# Side-chain recognition between a minibinder and a Rap1a/Tai family immunity protein

The target is a Rap1a/Tai family immunity protein from Enterobacterales.

Target sequence: MNMKRFLFFVGIFAFSFAVNAKSTNGNDLYDWSKSSDRMLNSRSGDDESFKSGLYMGYVTGAVDIMYVSGMICPPENATSGQMLDVVKLYLENHPERRADGASLIMNAALRSAFPCKK

Starting binder sequence: SDEELKKEIEKTLEEIEEKIAELKKSKDPKDQELLKRIEKFGQYRRMKDGFFKAGNYELALKFLEMFLEAIN

Computed backbone of the complex, before any changes:
């Protein structure tokens, strides 16, 4: 009895939380990645600076975590700028995946580009 | 609040720095390998600066906490 009520209660709360909360997805990342390019062309405003900061933070943070965790194995000469480009290219080439959560995008893009040897 | 988030961020950064200091003193080869990985891409301060530039302290804290968990 109590176990079934607990699982039902947790399921309702998880569903309600997911419906009420917006999470970062591939469309957000793609939009942010394009602001980085517009800033280089010197026509950016404050919105462009925000989006560029979000893109940089999300990608560099994911790379740091995944690298120290052993989930990706980039070559010794790989750079942080290269990682930003890898994710952007993935988003450009996979518009069908942009509705996926941002963490799923990071895993897909970075692990396919920098797999670890078995 | 933002001020509470910034305090938690500073605490988390201090814990990260303490762990790095422990790794630098360790003779364990696994700890030295982890230290090399941290130093290669260990731009957790740059990641924090990106989110701070965007005013998103919640994401900054979340990523720092995940990073700390990954190196502990």

Every structure and every effect on binding described here is a computed prediction, not a laboratory measurement.

Design 1. When F63V is introduced into the starting binder, the first running best, predicted binding declines sharply. F63, in binder helix 4, rests against target Y58 and G61, whereas the valine variant has no reliable docking arrangement. Glycine leaves room on a helix surface for a flat ring, and valine is probably too short to fill it.

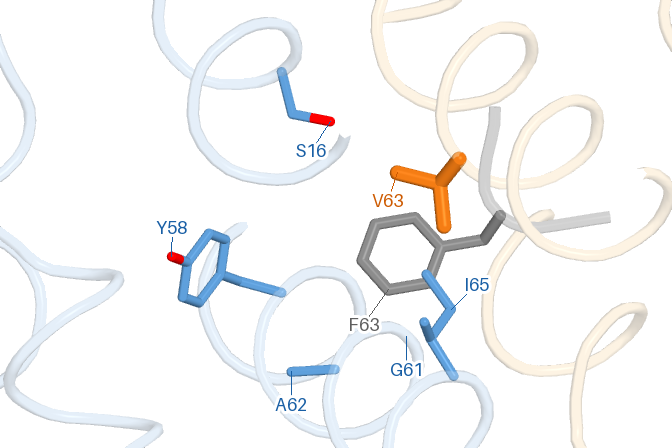
F63V near target Y58, G61 and I65, with the old side chain in gray, the new one in orange and target residues in blue. In every panel, a dashed line is a polar contact in that particular model; the description keeps to bonds found in a majority of the models.

Design 2. Predicted binding with F41Y worsens greatly. F41, in binder helix 2, nestles among target V63, Y67, P74, A78, T79 and M83, and the variant cannot be placed with confidence. The added hydroxyl may be hard to accommodate in these largely nonpolar surroundings.

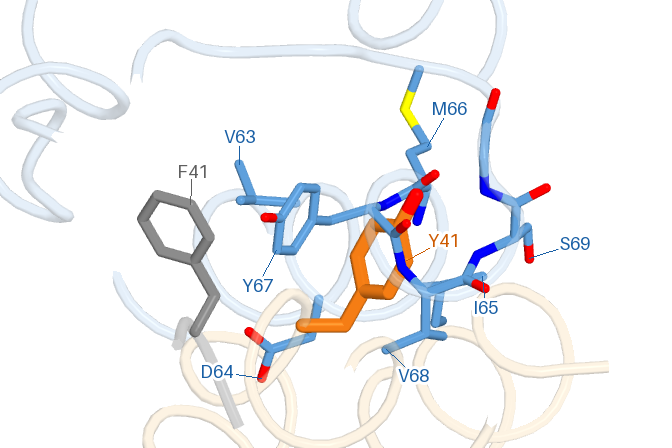
F41Y overlaid on the earlier pose, near target V63, D64, Y67 and V68.

Design 3. In silico, Q43H should lower affinity substantially. Q43, in the loop after binder helix 2, forms hydrogen bonds to target S80 and, through its backbone, to target D64. Histidine yields no dependable complex, perhaps because its rigid ring fits poorly in the loop as it is arranged here.

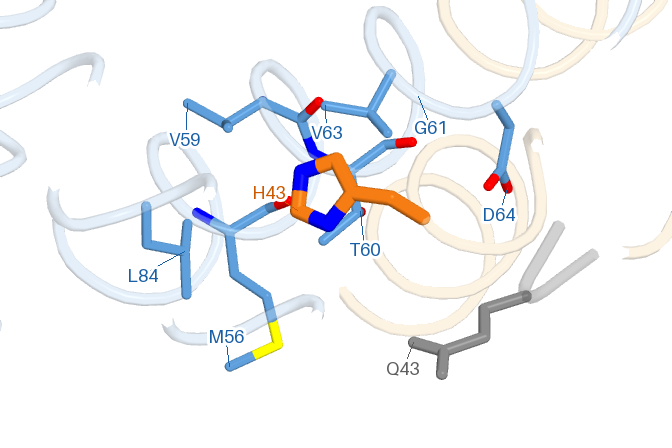
Q43H overlaid on the earlier pose, near target M56, T60 and D64.

Design 4. The E65Q variant is predicted to bind more tightly and becomes the running best. Neither side chain at this helix 4 position holds a steady contact with the target, and binder F41 loses its touch on target V63. The mutation removes a negative charge, but the contacts do not explain the gain.

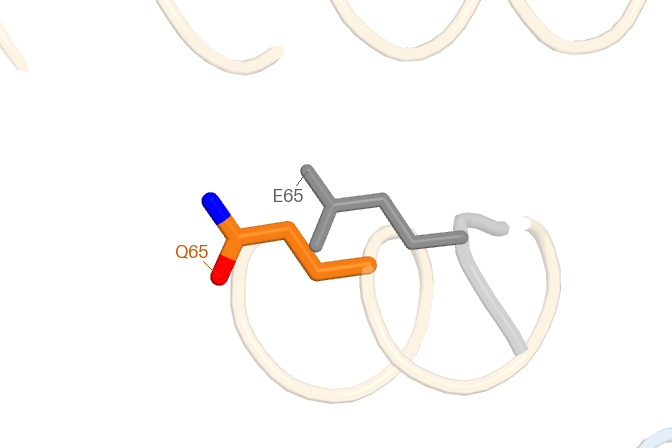
E65Q, with no target residue near enough to be drawn.

Design 5. Modelled binding strength for Q43L+E69W+I71W+N72D seems far lower than for the running best. Beforehand, Q43 hydrogen-bonds to target D64 and S80, E69 and I71 in helix 4 lean on target F8 and V68 respectively, and the backbone of the terminal N72 bonds to target R5. The variant has no trustworthy pose, and the loss cannot be assigned to any one mutation.

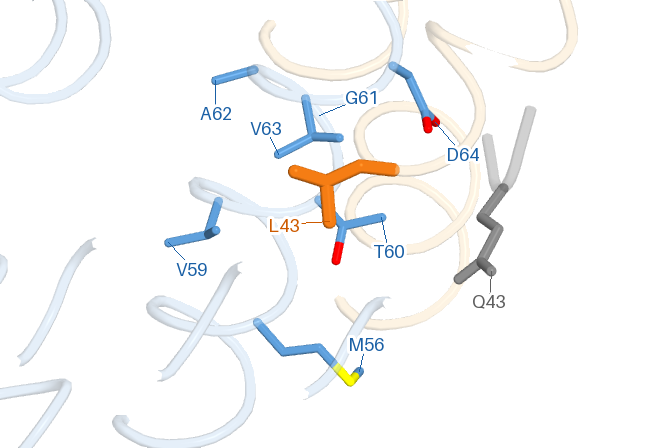
Q43L overlaid on the earlier pose, near target M56, T60 and D64.

Design 6. When Q43Y is introduced into the running best, predicted binding falls steeply. A well-defined complex with Q43 bonded to target D64 and S80 again gives way to an uncertain one. With the rest of the binder as it stands, a ring seems a poor substitute for the flexible amide.

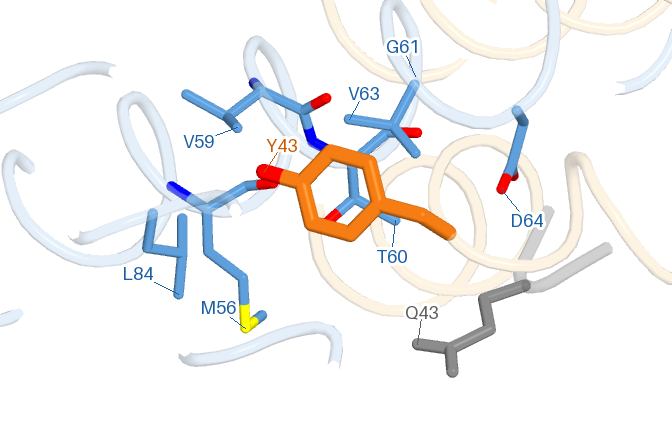
Q43Y overlaid on the earlier pose, near target T60, V63 and D64.

Design 7. Predicted binding with I38V+F41V+Q43Y+A54G improves, and all four mutations are carried forward. Position 38, in helix 2, only grazes target V68 before and after. V41 gives up target P74, A78 and M83, keeps Y67 and adds D64. Y43 lies against target D64 without the former hydrogen bonds, and G54, in helix 3, loosens the contact with target F50 and L54. Elsewhere, binder R46 and K53 gain hydrogen bonds to target S80 and S52 respectively, while binder R37 loses its bond to the target Y67 backbone. Since Q43Y alone is strongly unfavorable, its effect evidently depends on its companions. The smaller V41 may make room for it, but no variant isolates that pairing.

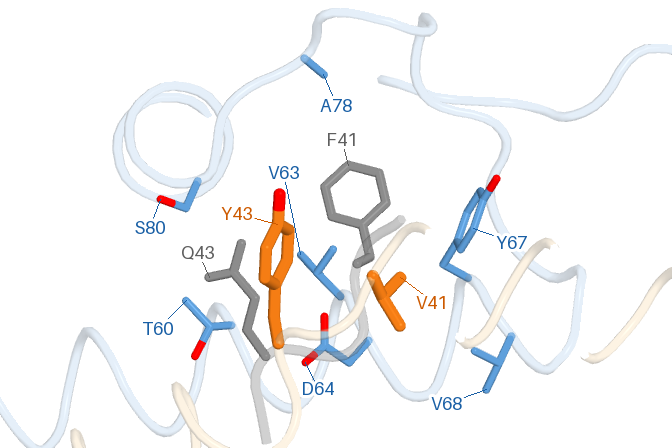
F41V and Q43Y near target T60, D64, Y67 and S80.

Design 8. In silico, F51R should weaken binding severely. F51, in binder helix 3, covers target G57 and Y58, while arginine finds no lasting partner. Binder Y44 and R46 also lose their hydrogen bonds to target D64 and S80, although other bonds form. A flexible, charged side chain appears ill suited to this glycine and aromatic patch.

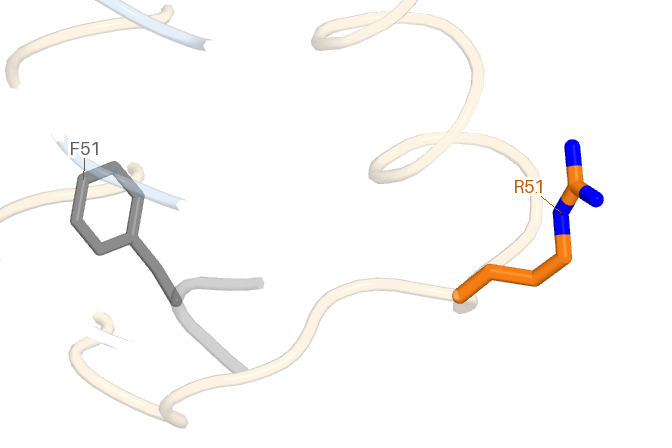
F51R, with the earlier binder overlaid on the new pose and no target residue near enough to be drawn.

Design 9. The Y43F+M47L+M66S+N72E variant is expected to bind far less tightly than the running best. F43 spreads over target G61, D64 and I65, but L47, in helix 3, loses methionine's hold on target G61 and D64. S66, in helix 4, merely brushes target I65, where methionine meets both I65 and F13, and E72 loses the bond to target R5. Thinner nonpolar packing is a plausible cause, though the mutations' shares cannot be separated.

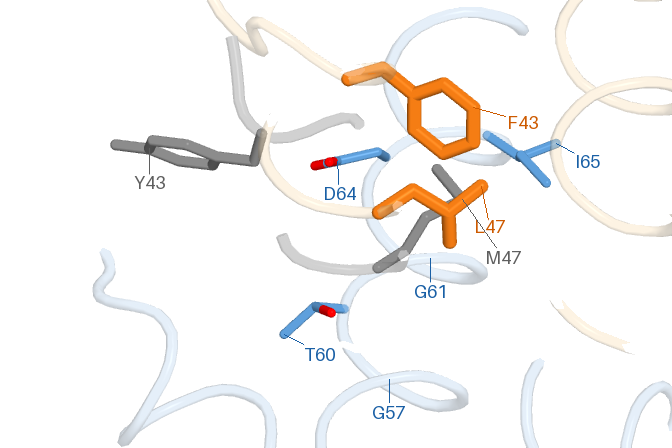
Y43F and M47L near target G57, G61, D64 and I65.

Design 10. Modelled binding strength for N72E seems lower than for the running best. The backbone hydrogen bond to target R5 disappears, and glutamate forms no stable salt bridge in its place. This mutation alone costs less than the set in design 9, suggesting that the others contribute there.

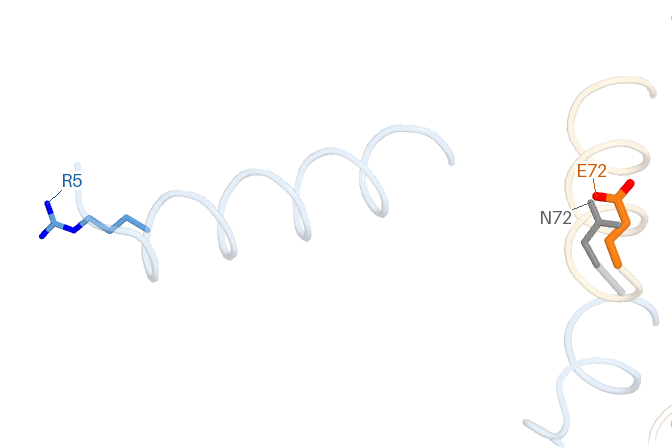
N72E near target R5.

Design 11. When F51P is introduced into the running best, predicted binding declines sharply. Proline touches target G57 but no longer Y58, the binder shifts, and binder M47 leaves target G61. Besides removing the ring, proline lacks the backbone amide hydrogen that a helix uses, so it may distort helix 3.

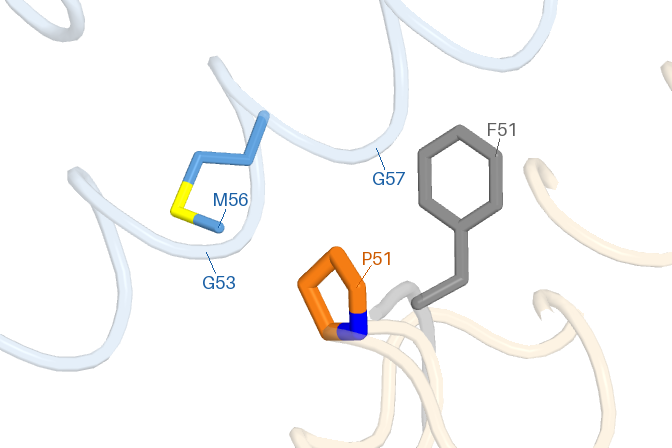
F51P near target G53, M56 and G57, with the earlier binder overlaid on the new pose.

Design 12. Predicted binding with L59K worsens greatly. L59, in binder helix 4, sits against target Y58, whereas lysine makes only glancing contact with target T24. Hydrogen bonds from binder Y44 and K53 also vanish. Target Y58 appears to favor a nonpolar neighbor over a charge that prefers water.

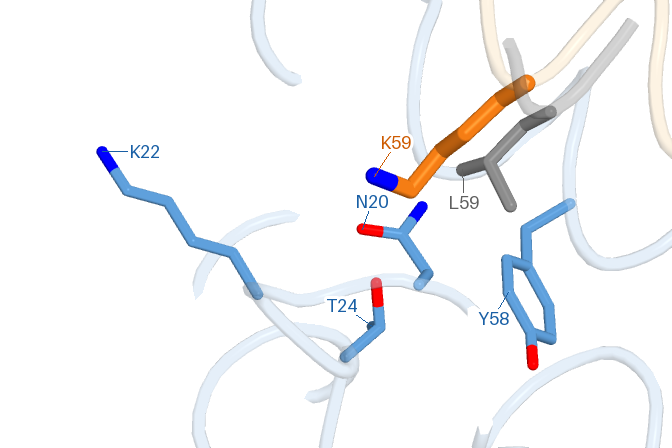
L59K near target N20, T24 and Y58.

Design 13. In silico, M66R should lower affinity. Arginine retains the contact with target I65, presumably through its aliphatic stem, but loses target F13. The bonds from binder K53 to target S52 and binder N72 to target R5 go too. Arginine seems only a partial stand-in for methionine on this nonpolar surface.

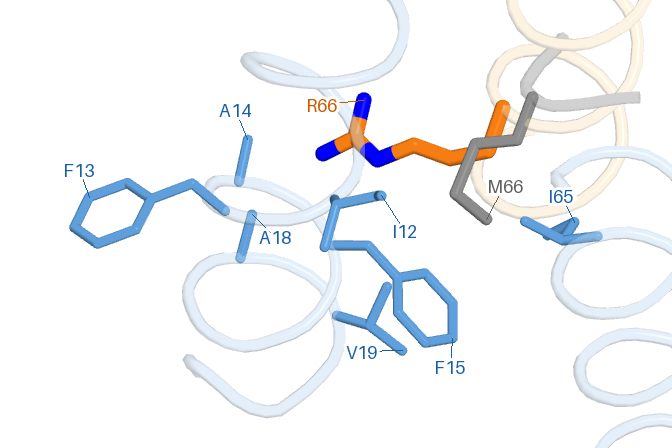
M66R near target I12, F13 and I65.

Design 14. The F51A variant is predicted to bind much less tightly than the running best. Alanine keeps no steady contact with target G57 or Y58, and binder M47 and K53 lose contacts as well. Because alanine is uncharged and suits helices, the result points to the missing ring itself.

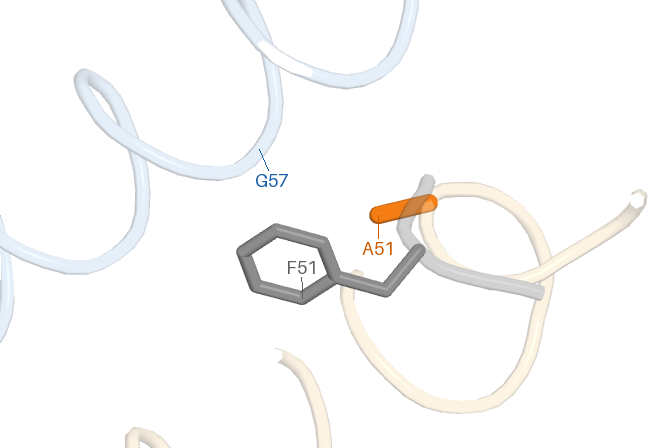
F51A near target G57, with the earlier binder overlaid on the new pose.

Design 15. Modelled binding strength for N72G seems lower than for the running best. As with glutamate, the backbone bond to target R5 is lost. Asparagine may help shape the binder's terminus, but a backbone contact does not by itself explain a side-chain preference.

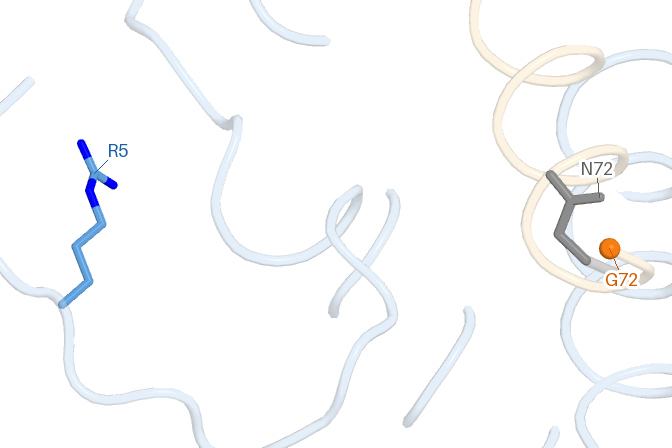
N72G near target R5.

Design 16. When M47G+N56V+F67M+E69R is introduced into the running best, predicted binding drops steeply. Originally M47 meets target G61 and D64, and F67, in helix 4, spans target D64, I65 and V68. N56, in a loop, only skims target L54, as E69 does target R5 and F8. No credible complex remains. Changing the well-packed M47 and F67 is a likely cause, but neither is tested alone.

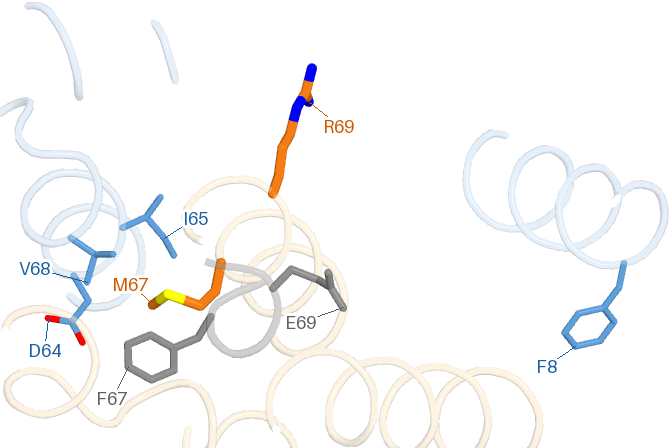
F67M and E69R near target F8, D64, I65 and V68.

Design 17. Predicted binding with F51W worsens greatly. Although aromatic, tryptophan fails to settle on target G57 and Y58. The binder moves, and binder R46 trades its hydrogen bond to target S80 for one to T60. Together with the arginine, proline and alanine variants, this suggests that the site selects for the size and shape of phenylalanine.

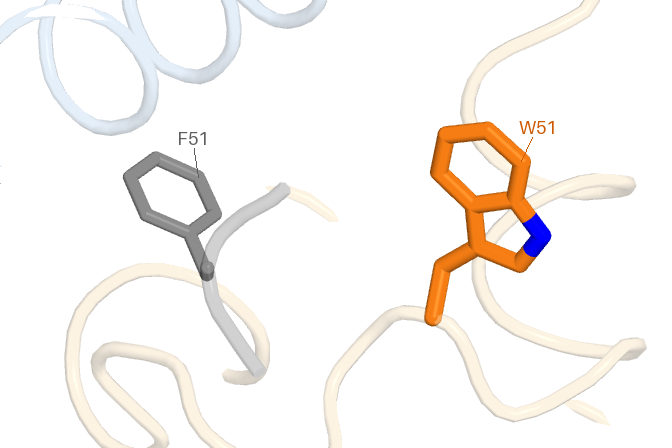
F51W, with the earlier binder overlaid on the new pose and no target residue near enough to be drawn.

Design 18. In silico, Y44G should raise affinity, and the variant becomes the running best. This loop position loses its backbone hydrogen bond to target D64, while binder R46 gains a salt bridge with that aspartate. Glycine's flexibility may let the loop make the exchange, although the same bridge appears in design 9 without rescuing it. The bond from binder N72 to target R5 also disappears, so it is not required for a favorable prediction.

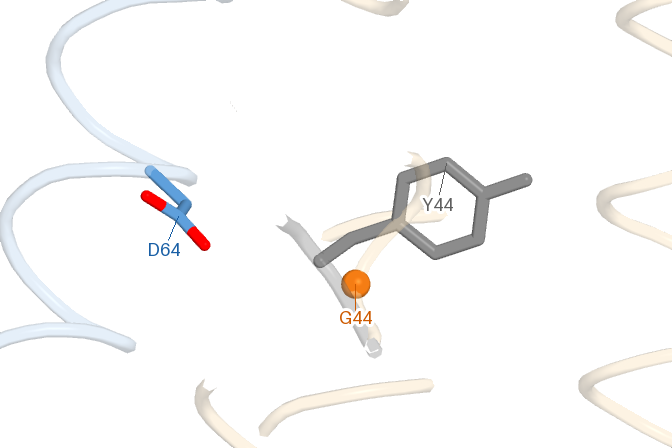
Y44G near target D64.

Design 18 is the best overall. It carries I38V+F41V+Q43Y+Y44G+A54G+E65Q, has a confidently modelled interface and is predicted to bind far better than the starting binder.

Final binder sequence: SDEELKKEIEKTLEEIEEKIAELKKSKDPKDQELLKRVEKVGYGRRMKDGFFKGGNYELALKFLQMFLEAIN

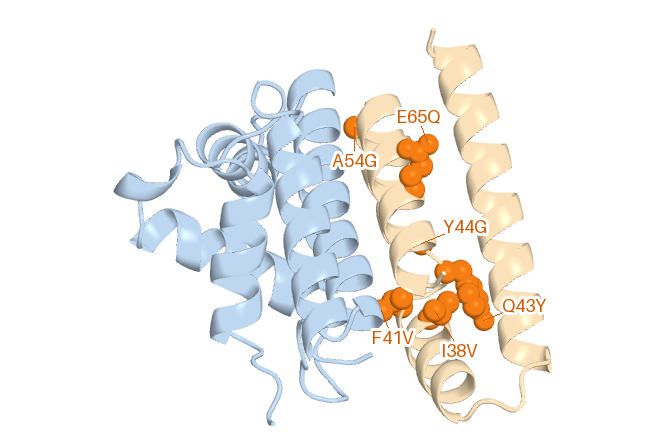
The final complex, with the target in pale blue, the binder in pale orange and the side chains that differ from the start as orange spheres.

The predictions favor a binder that covers the target's helical surface from G57 to V68 with closely fitted nonpolar side chains. The clearest preferences are binder F51 over target G57 and Y58, F63 over target Y58, G61 and I65, and L59 against target Y58. Binder M66 on target I65 is preferred to arginine. Binder M47, F67 and I71 extend the packing over target G61, I65 and V68, though they are changed only in combinations.

Around this core, the favored design pairs binder R46 with target D64 and S80, and binder K40 with target E76, while binder R37 and V41 flank target Y67. The predictions favor glycine at binder position 44, glutamine at 65 and asparagine at 72, and accept Y43 only alongside the other mutations of design 7. They disfavor charge at binder positions 51, 59 and 66, a smaller side chain at 51 or 63, tryptophan at 51, and tyrosine in place of the starting F41.